# Designing a minibinder for bacterial peptide deformylase

Target: MRCLAPSSGFGYYRSQSSYMTIRSIFTLESSILRQKSANVKDSEIGAKELNELIFDMQETMEKADGIGLAAPQVGVSKRVIIAELSGCIQAFINPRIISRSMRKIKVDEGCLSVPNVFGFVKRSKSIKLSALDQNWNKIKKTFSGLDAVIIQHEIDHLDGILFIDKVEKFTRHQRL

Starting binder: MKLEEVAEAFKSKFSKEELKELQKALYNEEFSPYSELIEIMKEYGVEADSIEETADIIIEALSILGVYVEI

Backbone model:
Amino acid sequence: MRCLAPSSGFGYYRSQSSYMTIRSIFTLESSILRQKSANVKDSEIGAKELNELIFDMQETMEKADGIGLAAPQVGVSKRVIIAELSGCIQAFINPRIISRSMRKIKVDEGCLSVPNVFGFVKRSKSIKLSALDQNWNKIKKTFSGLDAVIIQHEIDHLDGILFIDKVEKFTRHQRL
Amino acid sequence: MKLEEVAEAFKSKFSKEELKELQKALYNEEFSPYSELIEIMKEYGVEADSIEETADIIIEALSILGVYVEI
Repeated sequence: MRCLAPSSGFGYYRSQSSYMTIRSIFTLESSILRQKSANVKDSEIGAKELNELIFDMQETMEKADGIGLAAPQVGVSKRVIIAELSGCIQAFINPRIISRSMRKIKVDEGCLSVPNVFGFVKRSKSIKLSALDQNWNKIKKTFSGLDAVIIQHEIDHLDGILFIDKVEKFTRHQRL
Repeated sequence: MKLEEVAEAFKSKFSKEELKELQKALYNEEFSPYSELIEIMKEYGVEADSIEETADIIIEALSILGVYVEI
């Protein structure tokens, strides 16, 4: 069981398991995955719908054995991502990479929205991220290694970019 | 060819879950847990001039076994 980053308001809210919804994961044929997702507006911050989206994305990702998920993958064209970072699931709203290292690392990536396709992608080894966290606090934080890779992969989804656009070498024989 | 033999040797010694954890460690530059993988590589005549090149070879061998990051 992955740890969850602390979130305010859990003690009374959504204690019933029937309200944790597994959402459908859209695959590469879906046009939403090629759209640029909309910013979450200030008026949506802290709203019930945004909280429900984040919780549903976390449950959906865990059920699918993924370590990242972006809102367009569940049919919601908003700039929201979740990621398992150093063993803890975190959410980022309106994430933006404000700087990147010149050094890159090569990772054999898969994607929940592109089943049975895998490949080597080079990504910045380190990034600085500006976002709101799951408690609606503004953050500017440096991530490196696998954590940086996950965040870059998920932000690409918000811009309609799939990892297969960046693969240098497919690593398994799969149909695209 | 030797890389595929190395990959099969990794599979025979480690579970897929163990190999996934070793891969995560490699991506985070935590190199101490994989000395056994390096020993296997040497048995098949696979060596590299640097720690970075060694890590790349291990990553490619793990990729042959279907060990990847599901993001």

All structures and binding outcomes here are predictions from computer models, not measurements.

## Y27->I

What does isoleucine do at position 27 of the binder's second helix?

Prediction: It is expected to enhance affinity, and this variant becomes the parent, the best design so far. Tyrosine lies against target V107 and L146 and hydrogen-bonds to the D108 backbone. Isoleucine gives up that bond but keeps the nonpolar contacts and adds target G145, suggesting that a compact hydrophobic side chain suits this patch.

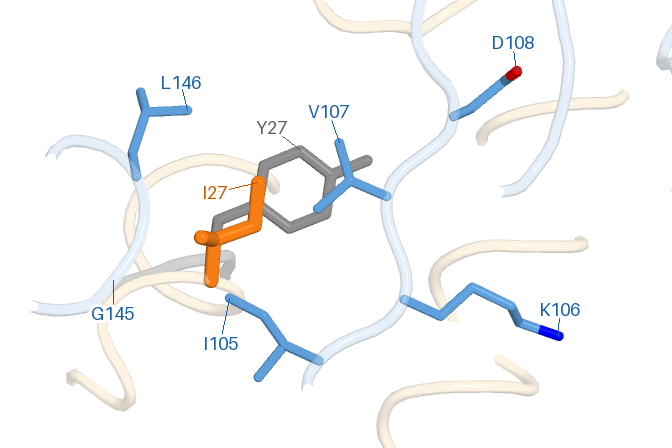
Y27->I near target V107, G145 and L146, with the old side chain gray, the new one orange and target residues blue. Each close-up shows one of several predicted models, with close polar atoms joined by dashes; the text follows the consensus of the predictions, so the two can differ.

## K11->E, I27->L, E70->Y

How do these substitutions compare with the new parent?

Prediction: Together they are expected to enhance affinity, and all carry forward. In the binder's tail, E70 touches target L112, whereas tyrosine also covers G110, C111 and F118. That broader contact may help, though it is not tested alone. Binder L27 retains only target L146, and position 11 has no steady contact.

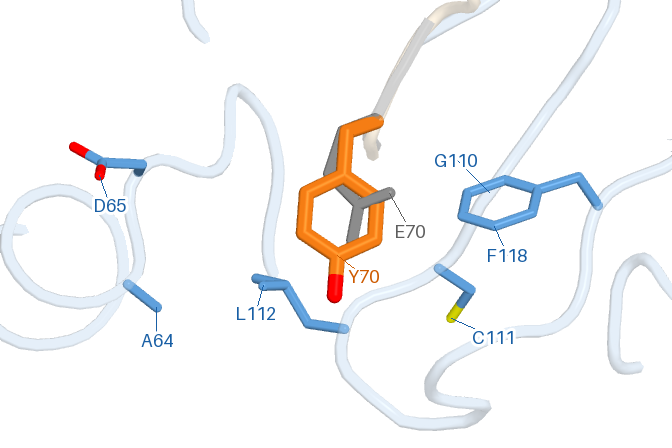
E70->Y beside target G110, C111, L112 and F118.

## Y68->I, V69->N

What follows from changing these neighbors in the tail?

Prediction: Affinity is expected to fall sharply, so the parent stays. Binder position 68 trades target D108 for H173. N69 keeps valine's backbone hydrogen bonds to target D108 and G110 but loses L146. A polar amide may be poorly suited to this nonpolar spot.

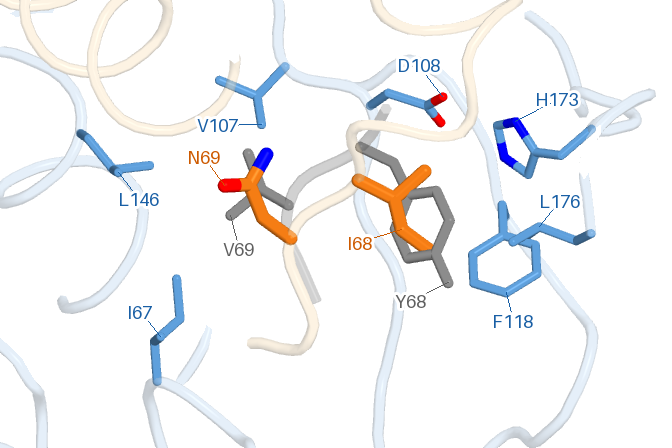
V69->N and Y68->I near target V107, D108, F118, L146 and H173.

## L26->V, E52->D, Y68->G

What happens when these side chains shrink?

Prediction: The variant is expected to enhance affinity and becomes the parent. Binder position 26 stays off the interface, and D52 preserves a salt bridge to target R103. Where Y68 rested on target D108 and F118, glycine only grazes D108, while binder I59 gains target K106. Glycine's flexibility might help the tail settle, but the contacts do not clearly explain the gain.

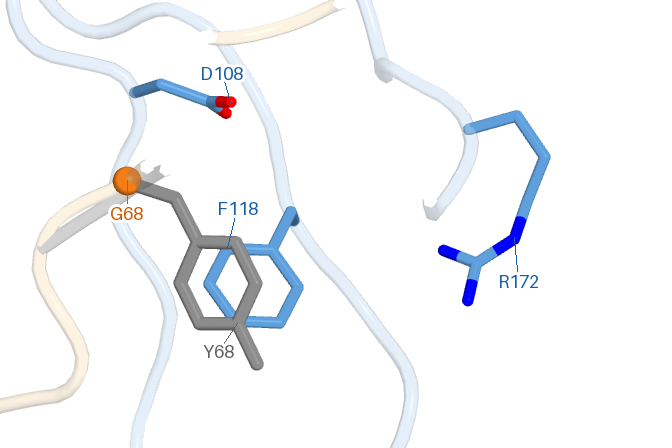
Y68->G near target D108, F118 and R172.

## N28->E, I59->L, V69->H

How does the binder respond to changes in both contacting helices and the tail?

Prediction: A large reduction in affinity is expected, and the parent is kept. Binder N28's hydrogen bond to the target L146 backbone gives way to a glutamate near the like-charged target D147. L59 only brushes target K106 and F120. H69 touches target I67 but loses V107, L146 and the backbone bond to D108. Any of these could contribute.

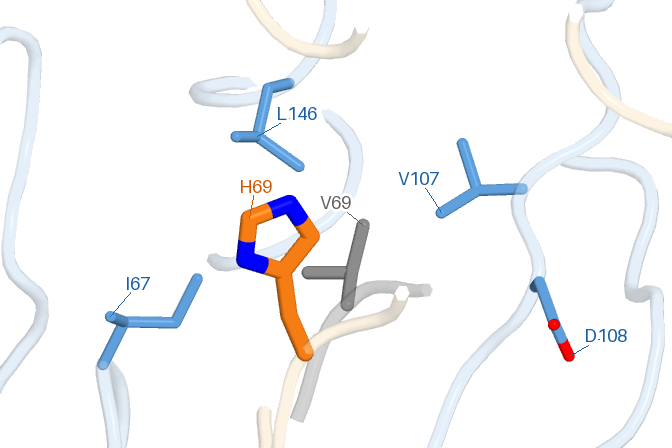
V69->H among target I67, V107, D108 and L146.

## I64->L, L65->P

What do these substitutions do at the end of the binder's fourth helix?

Prediction: They are expected to reduce affinity greatly and are dropped. The original residues merely graze target R175, yet binder S63 and V69 now lose their hydrogen bonds to target D108. Proline cannot donate a backbone hydrogen bond, so it may distort the helix end and displace the tail.

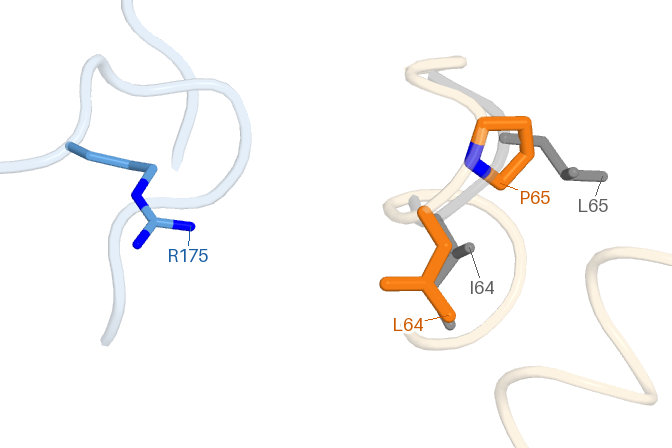
I64->L and L65->P near target R175.

## L27->K

Can lysine stand in for leucine?

Prediction: This substitution alone is expected to reduce affinity severely, so leucine stays. Binder L27 rests on target L146, but with lysine the model finds no reliable binding arrangement. Placing a charge against a nonpolar patch is the likely cost.

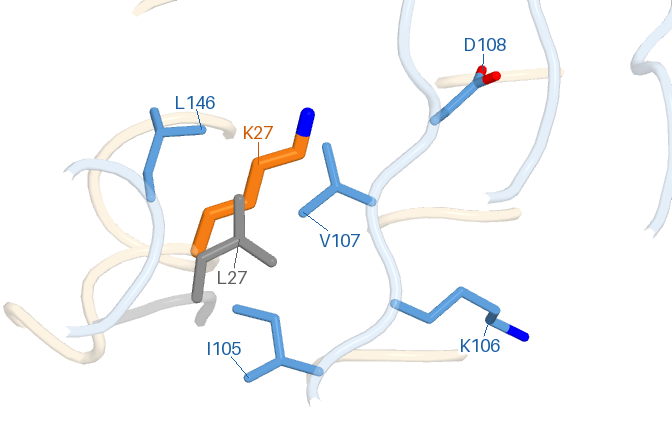
L27->K near target I105, V107 and L146.

## L65->Y, Y70->Q, I71->Y

What comes of moving tyrosine to different positions?

Prediction: Much weaker affinity is expected, and the parent stands. Binder Y65 skims target R172, and Q70 hydrogen-bonds to the target backbone at C111 and L112. Y71 keeps isoleucine's contacts and adds target V107, L146 and V149. However, binder V69 loses target V107 and binder S63 loses its bond to target D108, so the larger terminal ring may crowd its neighbors.

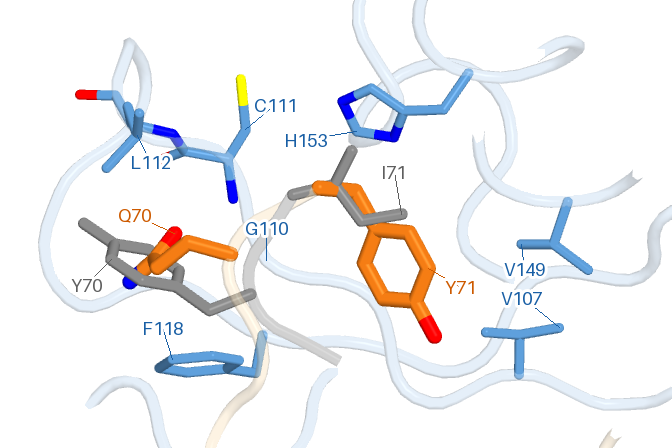
I71->Y and Y70->Q near target V107, C111, L112, V149 and H153.

## E11->K, V69->L, I71->V

How do a charge reversal and modest hydrophobic swaps fare?

Prediction: They are expected to reduce affinity and are not kept. Binder E11 forms a salt bridge with target R175 in the current parent, which lysine loses. L69 exchanges target V107 for I67, while the shorter V71 no longer reaches I67. The tail's backbone bonds survive, suggesting that side-chain fit or the lost charge pair matters.

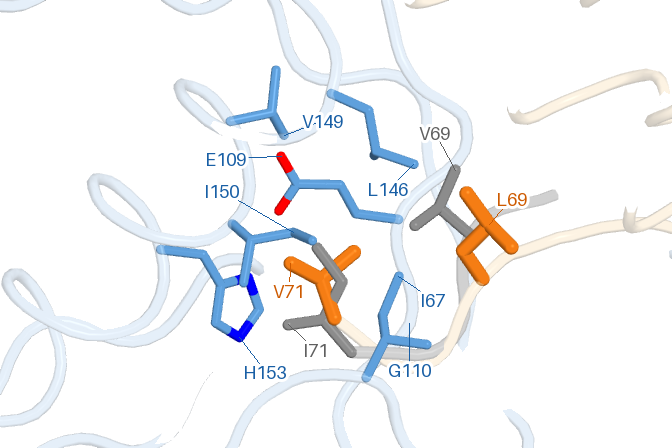
I71->V and V69->L near target I67, E109, L146 and H153.

## L27->F, D52->N, S63->Y

What is the effect of adding aromatic rings and removing a charge?

Prediction: Affinity is expected to drop steeply, leaving the parent in place. No dependable bound structure emerges. In the parent, binder L27 contacts target L146, D52 pairs with target R103, and S63 hydrogen-bonds to target D108 beside F120. Crowding or the removed charge could be responsible.

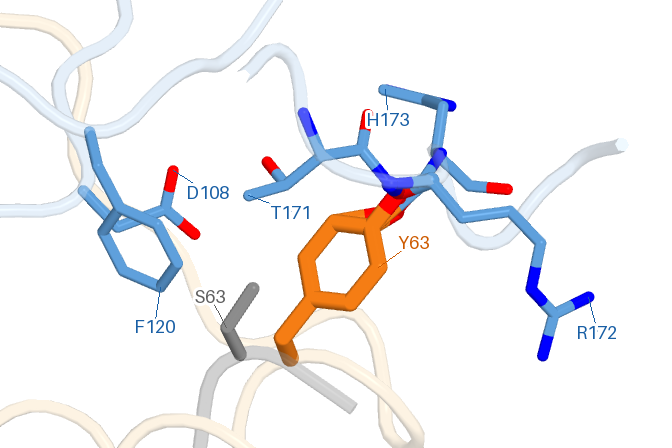
S63->Y near target D108, F120 and T171.

## K24->I, I59->K, V69->L

What if lysine and isoleucine swap places while position 69 grows?

Prediction: The combination is expected to reduce affinity substantially and is set aside. Binder position 24 still touches target L146. K59 bonds to the backbone of target K106 but no longer nestles against that residue. L69 again loses target V107, and both it and binder S63 lose their bonds to target D108, a plausible cost.

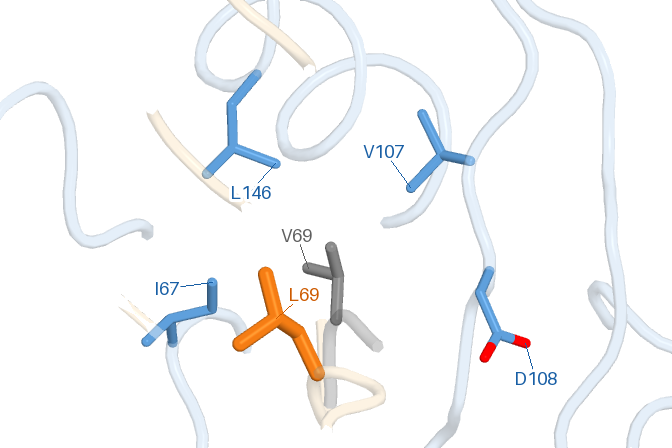
V69->L among target I67, V107, D108 and L146.

## E29->R, Y70->Q

How does glutamine at 70 fare alongside a charge reversal at 29?

Prediction: This pair is expected to enhance affinity and forms the next parent. Binder Q70 keeps tyrosine's contacts with target L112 and F118 and hydrogen-bonds to the C111 backbone, while binder L27 regains target V107. In the loop after the second helix, R29 forfeits salt bridges to target R103 and K125 and sits near K125's like charge. The gain may come despite that arginine, but neither substitution is isolated.

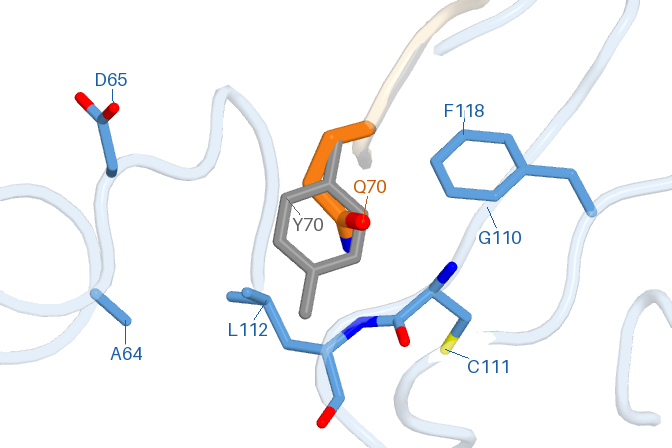
Y70->Q beside target C111, L112 and F118.

## D56->W, G66->Q, G68->T

What happens with larger side chains in the fourth helix and the following loop?

Prediction: Affinity is expected to decline strongly, so none is retained. Binder D56 lies against target K106, which tryptophan only skims, and binder I59 loses target K106 and F120. Q66 lacks glycine's backbone bond to target R172. T68 gains contact with target D108 and F118, but the added bulk may unseat the helix.

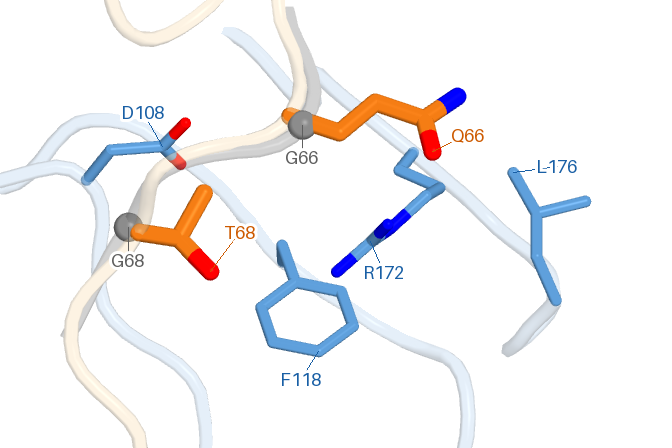
G68->T and G66->Q near target D108, F118 and R172.

## E60->S

What does serine do in place of this fourth-helix glutamate?

Prediction: On its own it is expected to reduce affinity greatly, and the parent remains. Binder E60 forms a salt bridge with target K106 and leans on F120; serine does neither. The binder shifts, and its K24 and L27 leave target L146. E60 therefore appears to hold the binder's orientation.

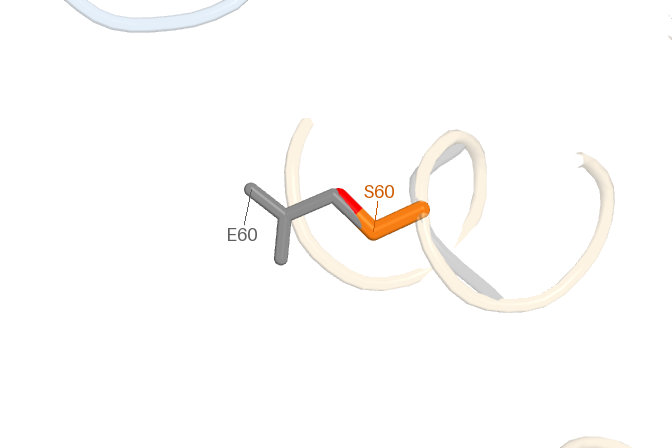
E60->S with the old binder laid onto the new pose and no target residue close enough to draw.

## L27->W, R29->I

How does the target receive more hydrophobic residues here?

Prediction: The expected result is a large reduction in affinity, so the parent is unchanged. Binder W27 adds target I105, G145 and a bond to the K106 backbone, while I29 has no steady contact. Binder S63 sits less snugly on target D108. These contacts do not explain so large a loss.

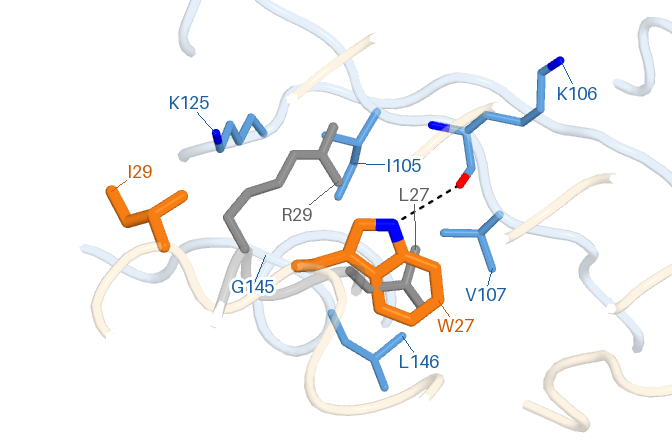
L27->W and R29->I near target I105, K106, V107, K125 and L146.

## R29->W, G66->W

What does tryptophan do in these binder loops?

Prediction: The variant is expected to reduce affinity and is not adopted. W29 removes the like-charge pairing and lies against target R103 and K125. W66 rests on target R172 but loses glycine's backbone hydrogen bond to it. As with Q66, that bond or glycine's flexibility may be missed.

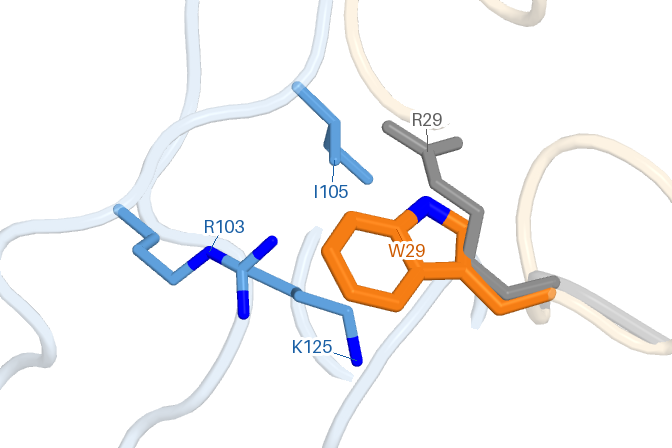
R29->W near target R103, I105 and K125.

## What this target wants from a binder

The best design comes from the E29->R, Y70->Q variant and is expected to have much higher affinity than the start, with a confidently modelled interface. Overall it carries K11->E, L26->V, Y27->L, E29->R, E52->D, Y68->G and E70->Q.

Final binder: MKLEEVAEAFESKFSKEELKELQKAVLNREFSPYSELIEIMKEYGVEADSIDETADIIIEALSILGVGVQI

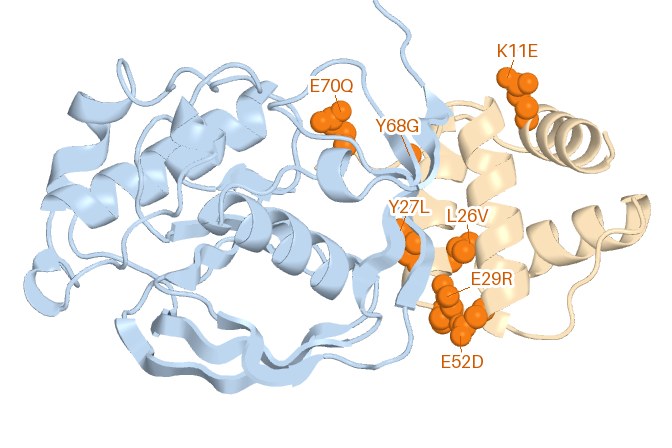
The final complex, with the target pale blue, the binder pale orange and side chains that differ from the start as orange spheres.

The predictions favor a medium-sized aliphatic residue at binder position 27, against target V107 and L146, with K24 and N28 also meeting L146. On the fourth helix, they favor acidic E60 paired with target K106, hydrophobic I59 against target F120 and small, polar S63 bonded to target D108. An acid at 52 meets target R103.

In the tail, they favor glycine at 66 and 68, with V69 and I71 filling nonpolar sites while their backbones bond to the target's D108 to G110 stretch. Position 70 accommodates tyrosine or glutamine against target L112 and F118.

The clearest substitutions to avoid are lysine at 27 and serine at 60, each tested alone. Evidence from combined substitutions also argues against large rings at 27, 63 or 71, proline at 65 and replacing V69. Added contacts often fail to improve predicted affinity, especially when existing ones are disturbed.